Designing a nanobody against ribosomal protein uL23

The target is uL23, a protein of the large ribosomal subunit. The site combines a charged stretch near its N-terminus, a neighbouring hydrophobic surface and its C-terminal tail.

Target sequence: MRDPRDIIKRPVITERSMEMMAEKKYTFDVDVKANKTEVKDAVEAIFGVEVEKVNIMNYKPKAKRVGRHAGFTNRRRKAIVKLTADSKEIEIFQGV

Starting nanobody: QVQLQESGGGLVQPGSSLRLSCAASGFQIDETELHWVRQAPGKGPEWVSSIAGNGGDKNYATSVKGRFSISRDNPSKTLYLQMNSLRPEDSAVYYCAAIEEYDDSSGIRFLVYRGQGTQVTVSS

Predicted complex (target, then binder):
């Protein structure tokens, strides 16, 4: 298994992803080559939770211009991770 | 050390306006994705708005579109939320939040920080 920190990149925070947290679903940006098993294992390893299922979504690169330069946005992969009913929740927000 | 301090809340009547501020320090705010999140008593957190780092993109929750405006002032390291046409259902503690990616020995490569919050109460 690859290092979990190379698989789970960051949480996705949007209106929908925040709503899904009430259903014990959490959304992450993940490595573009990650499969469902790698995501499940990484989330369980990083957060100490029990994952019920993983759904993967792919986003294609798009052309991008910045000043006189042209390029592409990176290919993006997101995962929605549903925890089991008995699992503890993931604490996304850290107070400072 | 990351610090986020919200201010500008208060008790106001329906239809009023308020402007919230969030002073940030301890990280590179200029390229940091910033958010407003609110929480009413007995409810889970609700996402309100976001502003991209240096990309300028702004997004709003359906319930606040057309009434709230997010902005940032990078020289003063401050995030703002202009709230117009306030309603009783907007009553909540409002938090600013930032996403920071970093390396550490614990294996976590990111944190989402939030401040202590500022209370907004809209009551007739």
């Amino acid at each position: 298994m690859r290092d979990p920190r190379d698989i789970i990149k960051r949480p996705v925070i949007t209106e929908r992803s925040m709503e899904m947290m009430a259903e014990k679903k959490y959304t992450f940006d993940v490595d573009v080559k990650a499969n469902k098993t790698e995501v499940k294992d990484a989330v369980e390893a990083i957060f100490g939770v029990e994952v019920e299922k993983v759904n993967i979504m792919n986003y294609k690169p798009k052309a991008k211009r910045v000043g006189r330069h042209a390029g592409f946005t990176n290919r993006r992969r997101k995962a929605i991770v549903k925890l089991t009913a008995d699992s503890k929740e993931i604490e996304i927000f850290q107070g400072v | 050390q990351v610090q986020l301090q919200e201010s500008g809340g208060g008790l106001v009547q329906p239809g009023s306006s308020l402007r919230l501020s969030c002073a940030a320090s301890g990280f590179q705010i200029d390229e940091t994705e910033l958010h407003w999140v609110r929480q009413a008593p007995g409810k889970g957190p609700e996402w309100v708005s976001s502003i991209a780092g240096n990309g300028g993109d702004k997004n709003y929750a359906t319930s606040v579109k057309g009434r709230f405006s997010i902005s940032r002032d990078n020289p003063s390291k401050t995030l703002y939320l202009q709230m117009n046409s306030l309603r009783p259902e907007d009553s909540a503690v409002y938090y600013c939040a930032a996403i920071e990616e970093y390396d550490d020995s614990s294996g976590i490569r990111f944190l989402v920080y939030r401040g202590q919050g500022t209370q907004v109460t809209v009551s007739s």

All structures and binding effects here are computed rather than measured. Residues are numbered sequentially along each chain, not by an antibody scheme, and belong to the binder unless marked as the target's.

In the starting model, framework residues V37, P45 and W47 gather around target M18, while E33 in CDR1 forms a salt bridge with target R10. CDR3 reaches from target R5 to the tail, where V112 and framework R114 make backbone hydrogen bonds. Each step is compared with the parent sequence, the best design up to that point.

1. Would you expect F110W to loosen this binder's hold on the target? No, it is predicted to tighten it. In CDR3, F110 rests against target K9, R10, P11 and F28. Tryptophan keeps these neighbours and also reaches target F47, so its larger ring probably covers this patch more fully. W110 is carried forward.

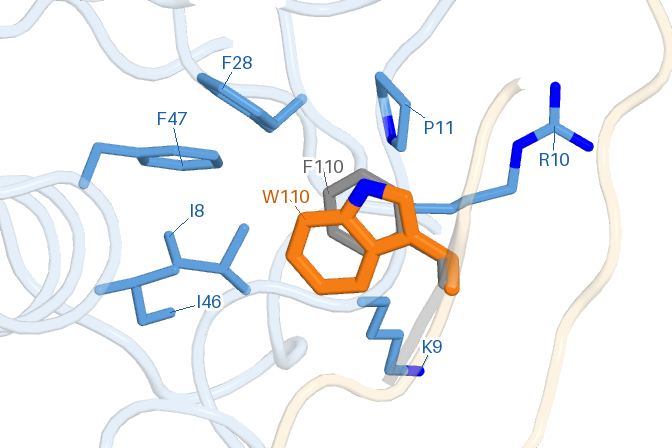
F110W with target I8, K9, R10, P11, F28, I46 and F47, showing the old side chain in gray, the new one in orange and target residues in blue. Only one of the repeated predictions is pictured each time, with dashes for its possible hydrogen bonds; the discussion ignores those that don't recur across predictions.

2. Could you check whether G107R gives the target a stronger partner than the parent sequence? Yes, a stronger one is predicted. Both glycine and arginine at this CDR3 position only graze target R5, so direct contacts do not explain the gain. A close approach between the positive charges of binder R109 and target R5 disappears, which may help. R107 is kept.

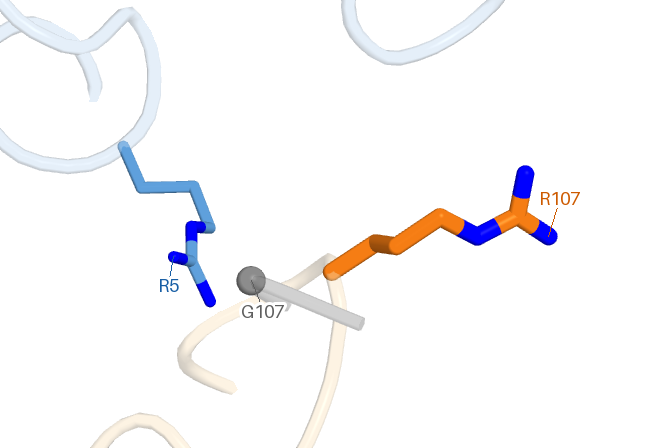
G107R beside target R5.

3. If you tried E33R+A97G, what outcome for binding would you anticipate? The prediction is a decline. Reversing the charge at position 33 removes the salt bridge to target R10, while glycine at the base of CDR3 lacks the methyl group that lay against target F93. Either loss could outweigh the contacts gained elsewhere, and neither mutation is kept.

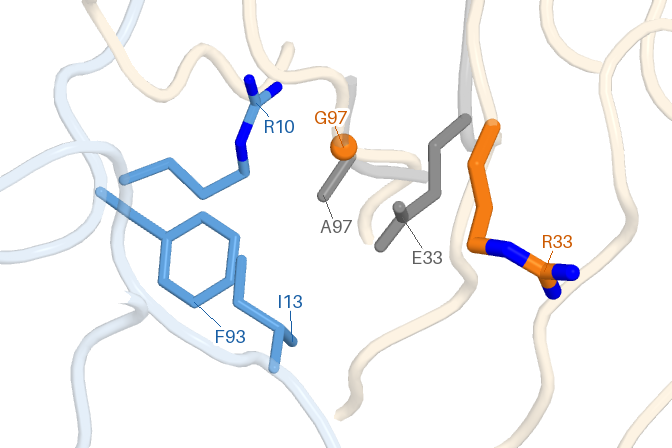
E33R+A97G with target R10, I13 and F93.

4. How does R109Y affect the binder's recognition of the target? Predicted recognition suffers. Tyrosine still lies against target R5, as the CDR3 arginine does, but cannot replace its salt bridge with target D6. This suggests that the position contributes charge as well as surface. R109 stays.

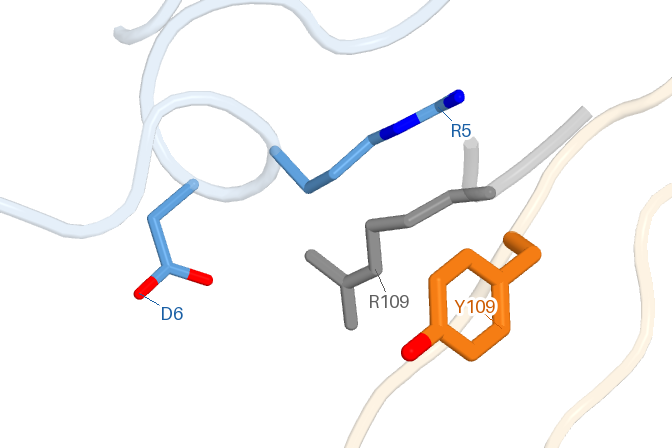
R109Y with target R5 and D6.

5. Consider E33D+I99N. Does it raise, lower or preserve binding? It lowers computed binding. Aspartate keeps the negative charge but is a methylene shorter, and the bridge to target R10 is lost. In CDR3, N99 still touches target R10 and adds a hydrogen bond to the backbone of target P11, while R109 loses its bridge to target D6. Shorter reach or the cost of burying a polar amide could be responsible. The pair is dropped.

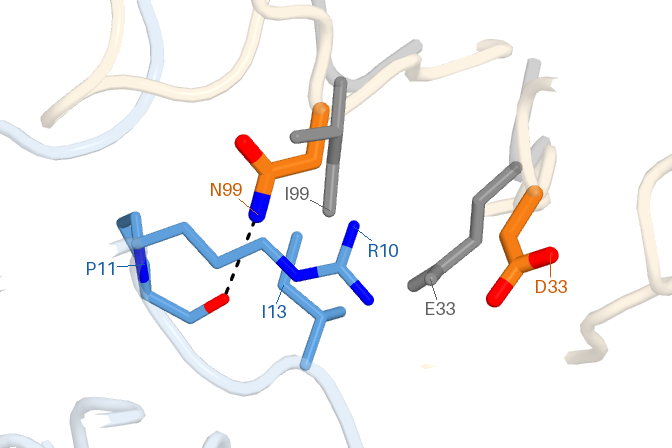
E33D+I99N with target R10, P11 and I13.

6. Can you tell me whether binding gets worse or better with V112M? Worse, the model predicts. V112 in CDR3 sits against target I13, I92 and F93 and bonds to the backbone of target Q94. Methionine retains all this and adds target P11, so the contacts alone do not explain the decline. A longer, more flexible chain may be costly to fit here. The parent sequence stands.

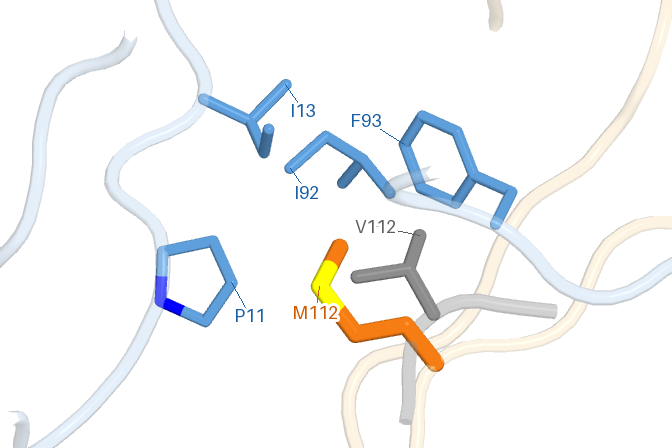
V112M with target P11, I13, I92 and F93.

7. Would you expect R107H to loosen the binder's hold? No, the modelled hold is about the same. Arginine only brushes target R5, and histidine is similarly peripheral to target D3 and R5. W110 gains a hydrogen bond to the backbone of target K9 without evident benefit. R107 remains.

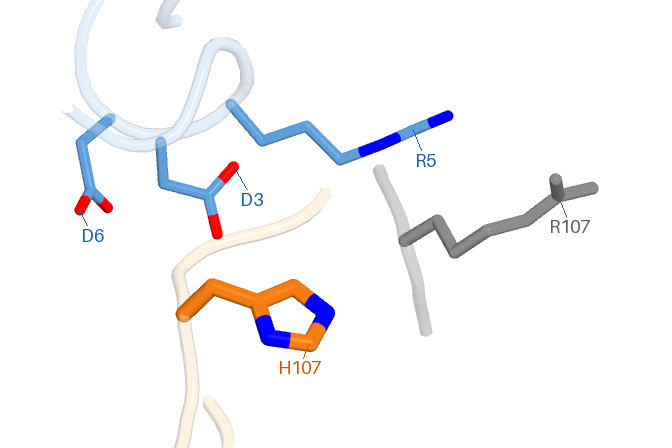
R107H with target D3, R5 and D6, the old binder superimposed on the new pose.

8. Does L111K give the target a stronger partner than the parent sequence? No, a roughly equivalent one is predicted. This CDR3 leucine makes only glancing contact with target Q94, and lysine finds no lasting partner, so there seems little to lose or gain. The mutation is not kept.

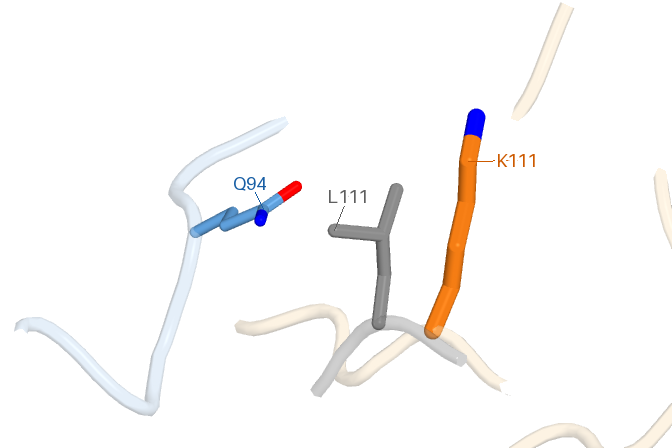
L111K beside target Q94.

9. What would you anticipate if you tried I99L+V112A? An improvement in predicted binding. L99 keeps the contact with target R10 and adds target P11. A112 gives up target I13 but retains target I92 and F93 and the backbone bond to target Q94. At the tail, Q116 gains a hydrogen bond to the backbone of target V96 as V2 loses touch with it. The reshaped hydrophobic surface may fit better, although neither mutation can be credited alone. Both are carried forward.

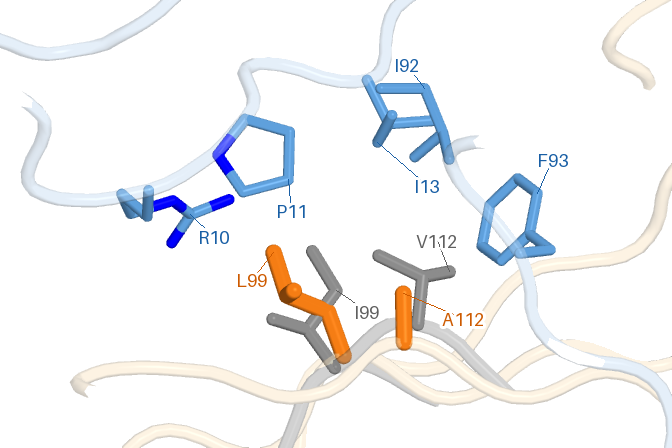
I99L+V112A with target R10, P11, I13, I92 and F93.

10. Could you help me understand the effect of D57T on recognition? It looks essentially the same in the model. Neither residue at this CDR2 position engages the target steadily. The hydrogen bond from Q116 to target V96 disappears, suggesting that it matters little. D57 stays.

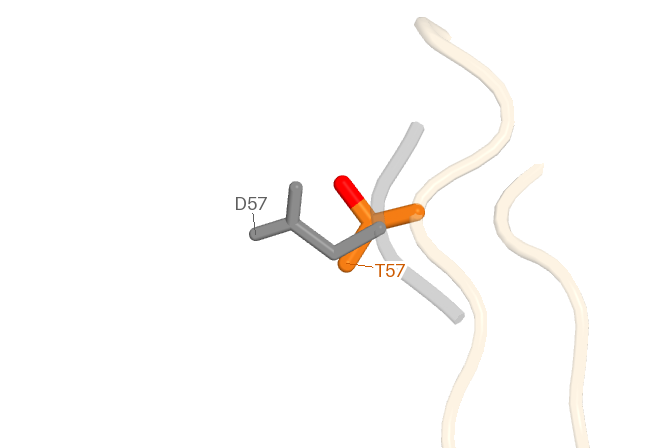
D57T, with no target residue near enough to draw.

11. Consider L99Y+I108E+A112H. Does it raise, lower or preserve binding? It lowers predicted binding sharply. In the parent sequence, L99 meets target R10 and P11, A112 meets target I92 and F93, and I108 in CDR3 skims target R5. The variant cannot be placed reliably on the target, so its contacts are unknown. Crowding by the rings and the added charge are both possible causes. All are discarded.

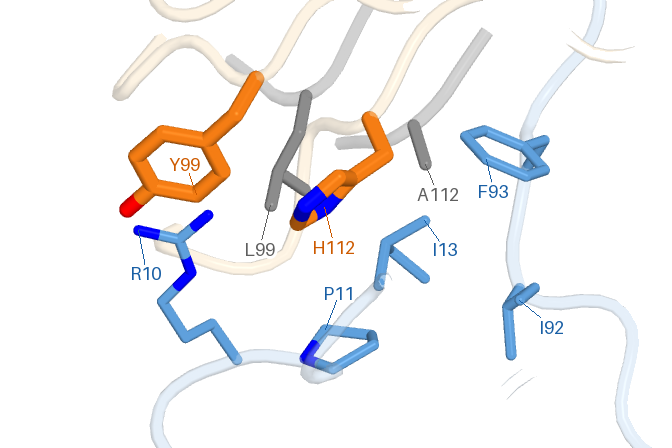
L99Y+A112H with target R10, P11, I13, I92 and F93.

12. Does binding get worse or better with I108E alone? Much worse, according to the prediction. Again no dependable arrangement emerges, and the faint contact between I108 and target R5 does not explain so large an effect. Glutamate may disturb the already acidic CDR3 of this parent sequence. It could account for the previous result by itself, leaving the rings there unjudged. The mutation is set aside.

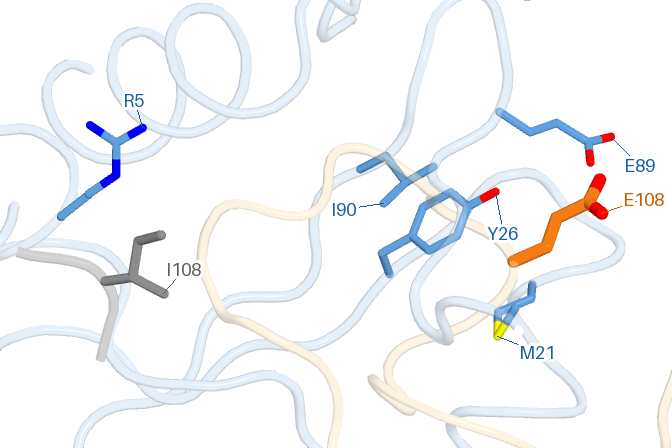
I108E with target R5, M21, Y26, E89 and I90, the variant superimposed on the earlier design's pose.

13. Would you expect E31R to loosen the hold? No, the computed hold is essentially unchanged. Neither charge at this CDR1 position finds a steady target partner. R109 loses its bridge to target D6 without clear cost, a caution against attributing step 4 entirely to that bridge. E31 is retained.

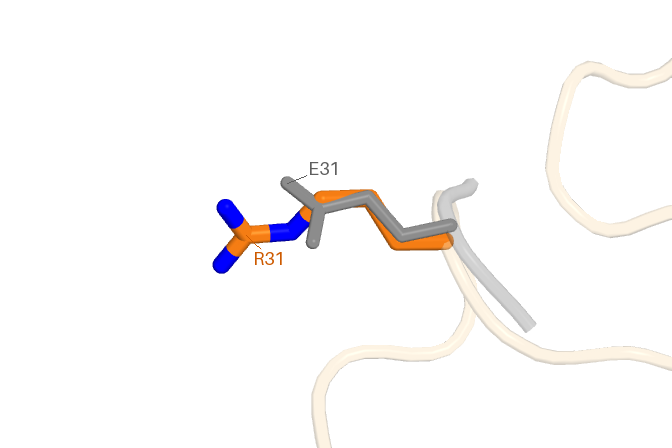
E31R, with no target residue within drawing distance.

14. Could you check whether E100D+I108E makes a stronger partner than the parent sequence? No, a far weaker one is predicted. Position 100 in CDR3 has no stable target contact before or after, and E108, like isoleucine, merely grazes target R5. The binder shifts, bringing V37 against target F93 and separating A112 from target I92. Shortening the acid at 100 evidently does not make E108 acceptable, and the parent sequence stands.

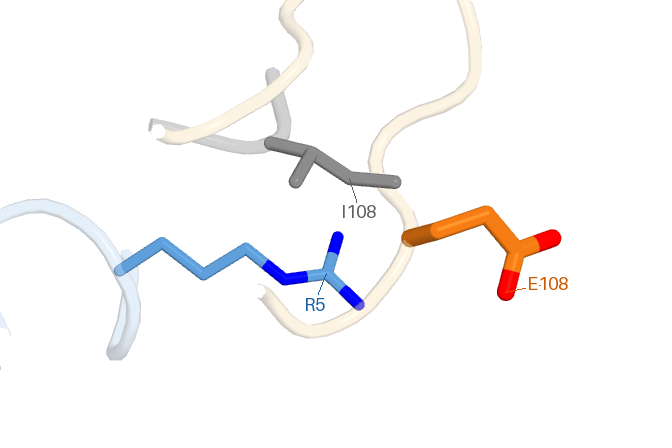
I108E beside target R5, the old binder superimposed on the new pose.

15. If you tried E101L+I108E+L111A, what would you anticipate? Predicted binding improves. In CDR3, L101 trades a salt bridge with target R10 for packing against it, and E108 now forms a salt bridge with target K9. Position 111 has no steady target contact either way, while V2 regains target V96. Removing one acid while adding another preserves the loop's net charge and may let E108 settle productively, though A111 could also alter the loop. All three mutations are carried forward together.

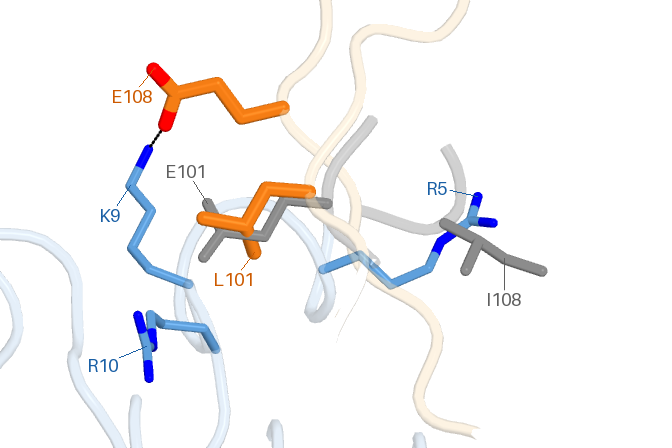
E101L+I108E with target R5, K9 and R10.

16. What does R107S+A112V do to recognition? Modelled recognition looks essentially the same. In the new parent sequence, R107 forms salt bridges with target D3 and D6, which serine gives up. Valine restores contact with target I13 and keeps the tail contacts. The effects may cancel, or both may be small. Neither mutation is adopted.

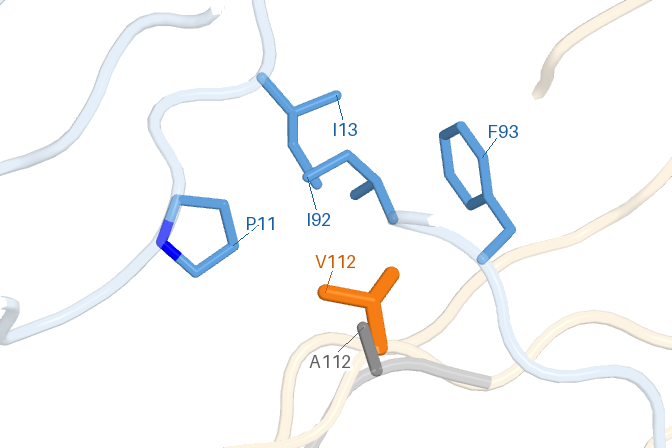
A112V with target P11, I13, I92 and F93.

17. Consider L99W. Does it raise, lower or preserve binding? It greatly lowers computed binding. Tryptophan keeps leucine's contacts with target P11 and I13 and adds target R10. Although W110 and Y113 also gain contacts, L101 loses target R10, R107 loses target D3 and A112 loses target I92. The bulky ring probably pushes its neighbours out of place. L99 stays.

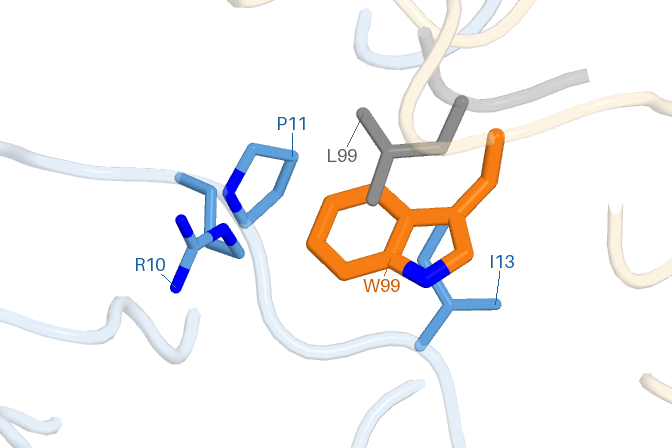
L99W with target R10, P11 and I13.

18. Can you tell me whether binding gets worse or better with E108A+A112R? Far worse, the model predicts. A108 forfeits the salt bridge to target K9. R112 keeps alanine's tail contacts and adds hydrogen bonds to the backbone of target E91 and I92, but places a large charged group on a hydrophobic surface. Either change could be responsible, and both are rejected.

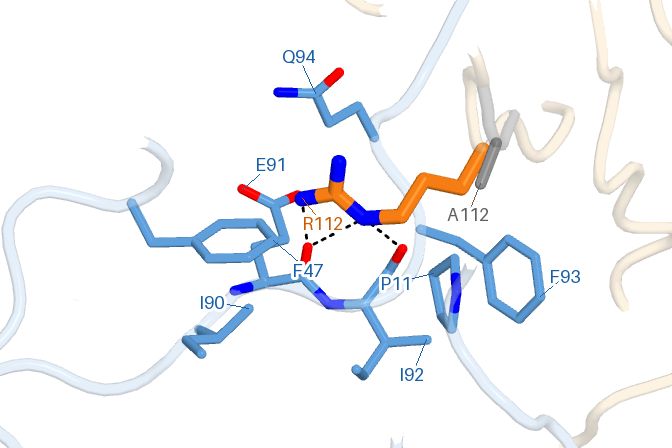
A112R with target P11, F47, I90, E91, I92, F93 and Q94.

The best design comes from step 15 and carries I99L+E101L+G107R+I108E+F110W+L111A+V112A. It is predicted to bind far better than the starting nanobody, with a confidently modelled interface.

Final sequence: QVQLQESGGGLVQPGSSLRLSCAASGFQIDETELHWVRQAPGKGPEWVSSIAGNGGDKNYATSVKGRFSISRDNPSKTLYLQMNSLRPEDSAVYYCAALELYDDSSRERWAAYRGQGTQVTVSS

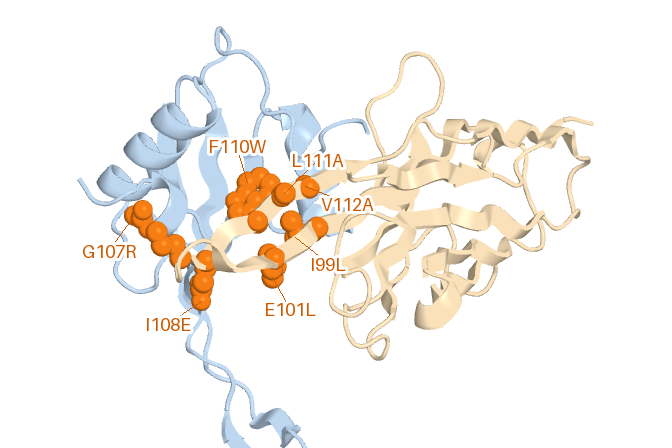
The whole final complex, with the target in pale blue, the binder in pale orange and side chains that differ from the start as orange spheres.

For this target, the predictions favor hydrophobic side chains sized to their positions: tryptophan at 110 against target R10, P11 and F47, leucine at 99 against target P11 and I13, and alanine or valine at 112 against target I92 and F93. These build on framework contacts around target E15 and M18 and backbone bonds to target Q94 and V96.

Around that core they favor complementary charges, with E33 facing target R10, and R107 and R109 facing target D3 and D6, although R107 appears replaceable. Glutamate at 108, facing target K9, is favored only in the company of L101 and A111 among the variants tried. Single changes at 31, 57 and 111 make little difference. The predictions argue against tryptophan at 99, long side chains at 112 and tyrosine at 109, and, less certainly, against shortening the acid at 33 or reversing its charge.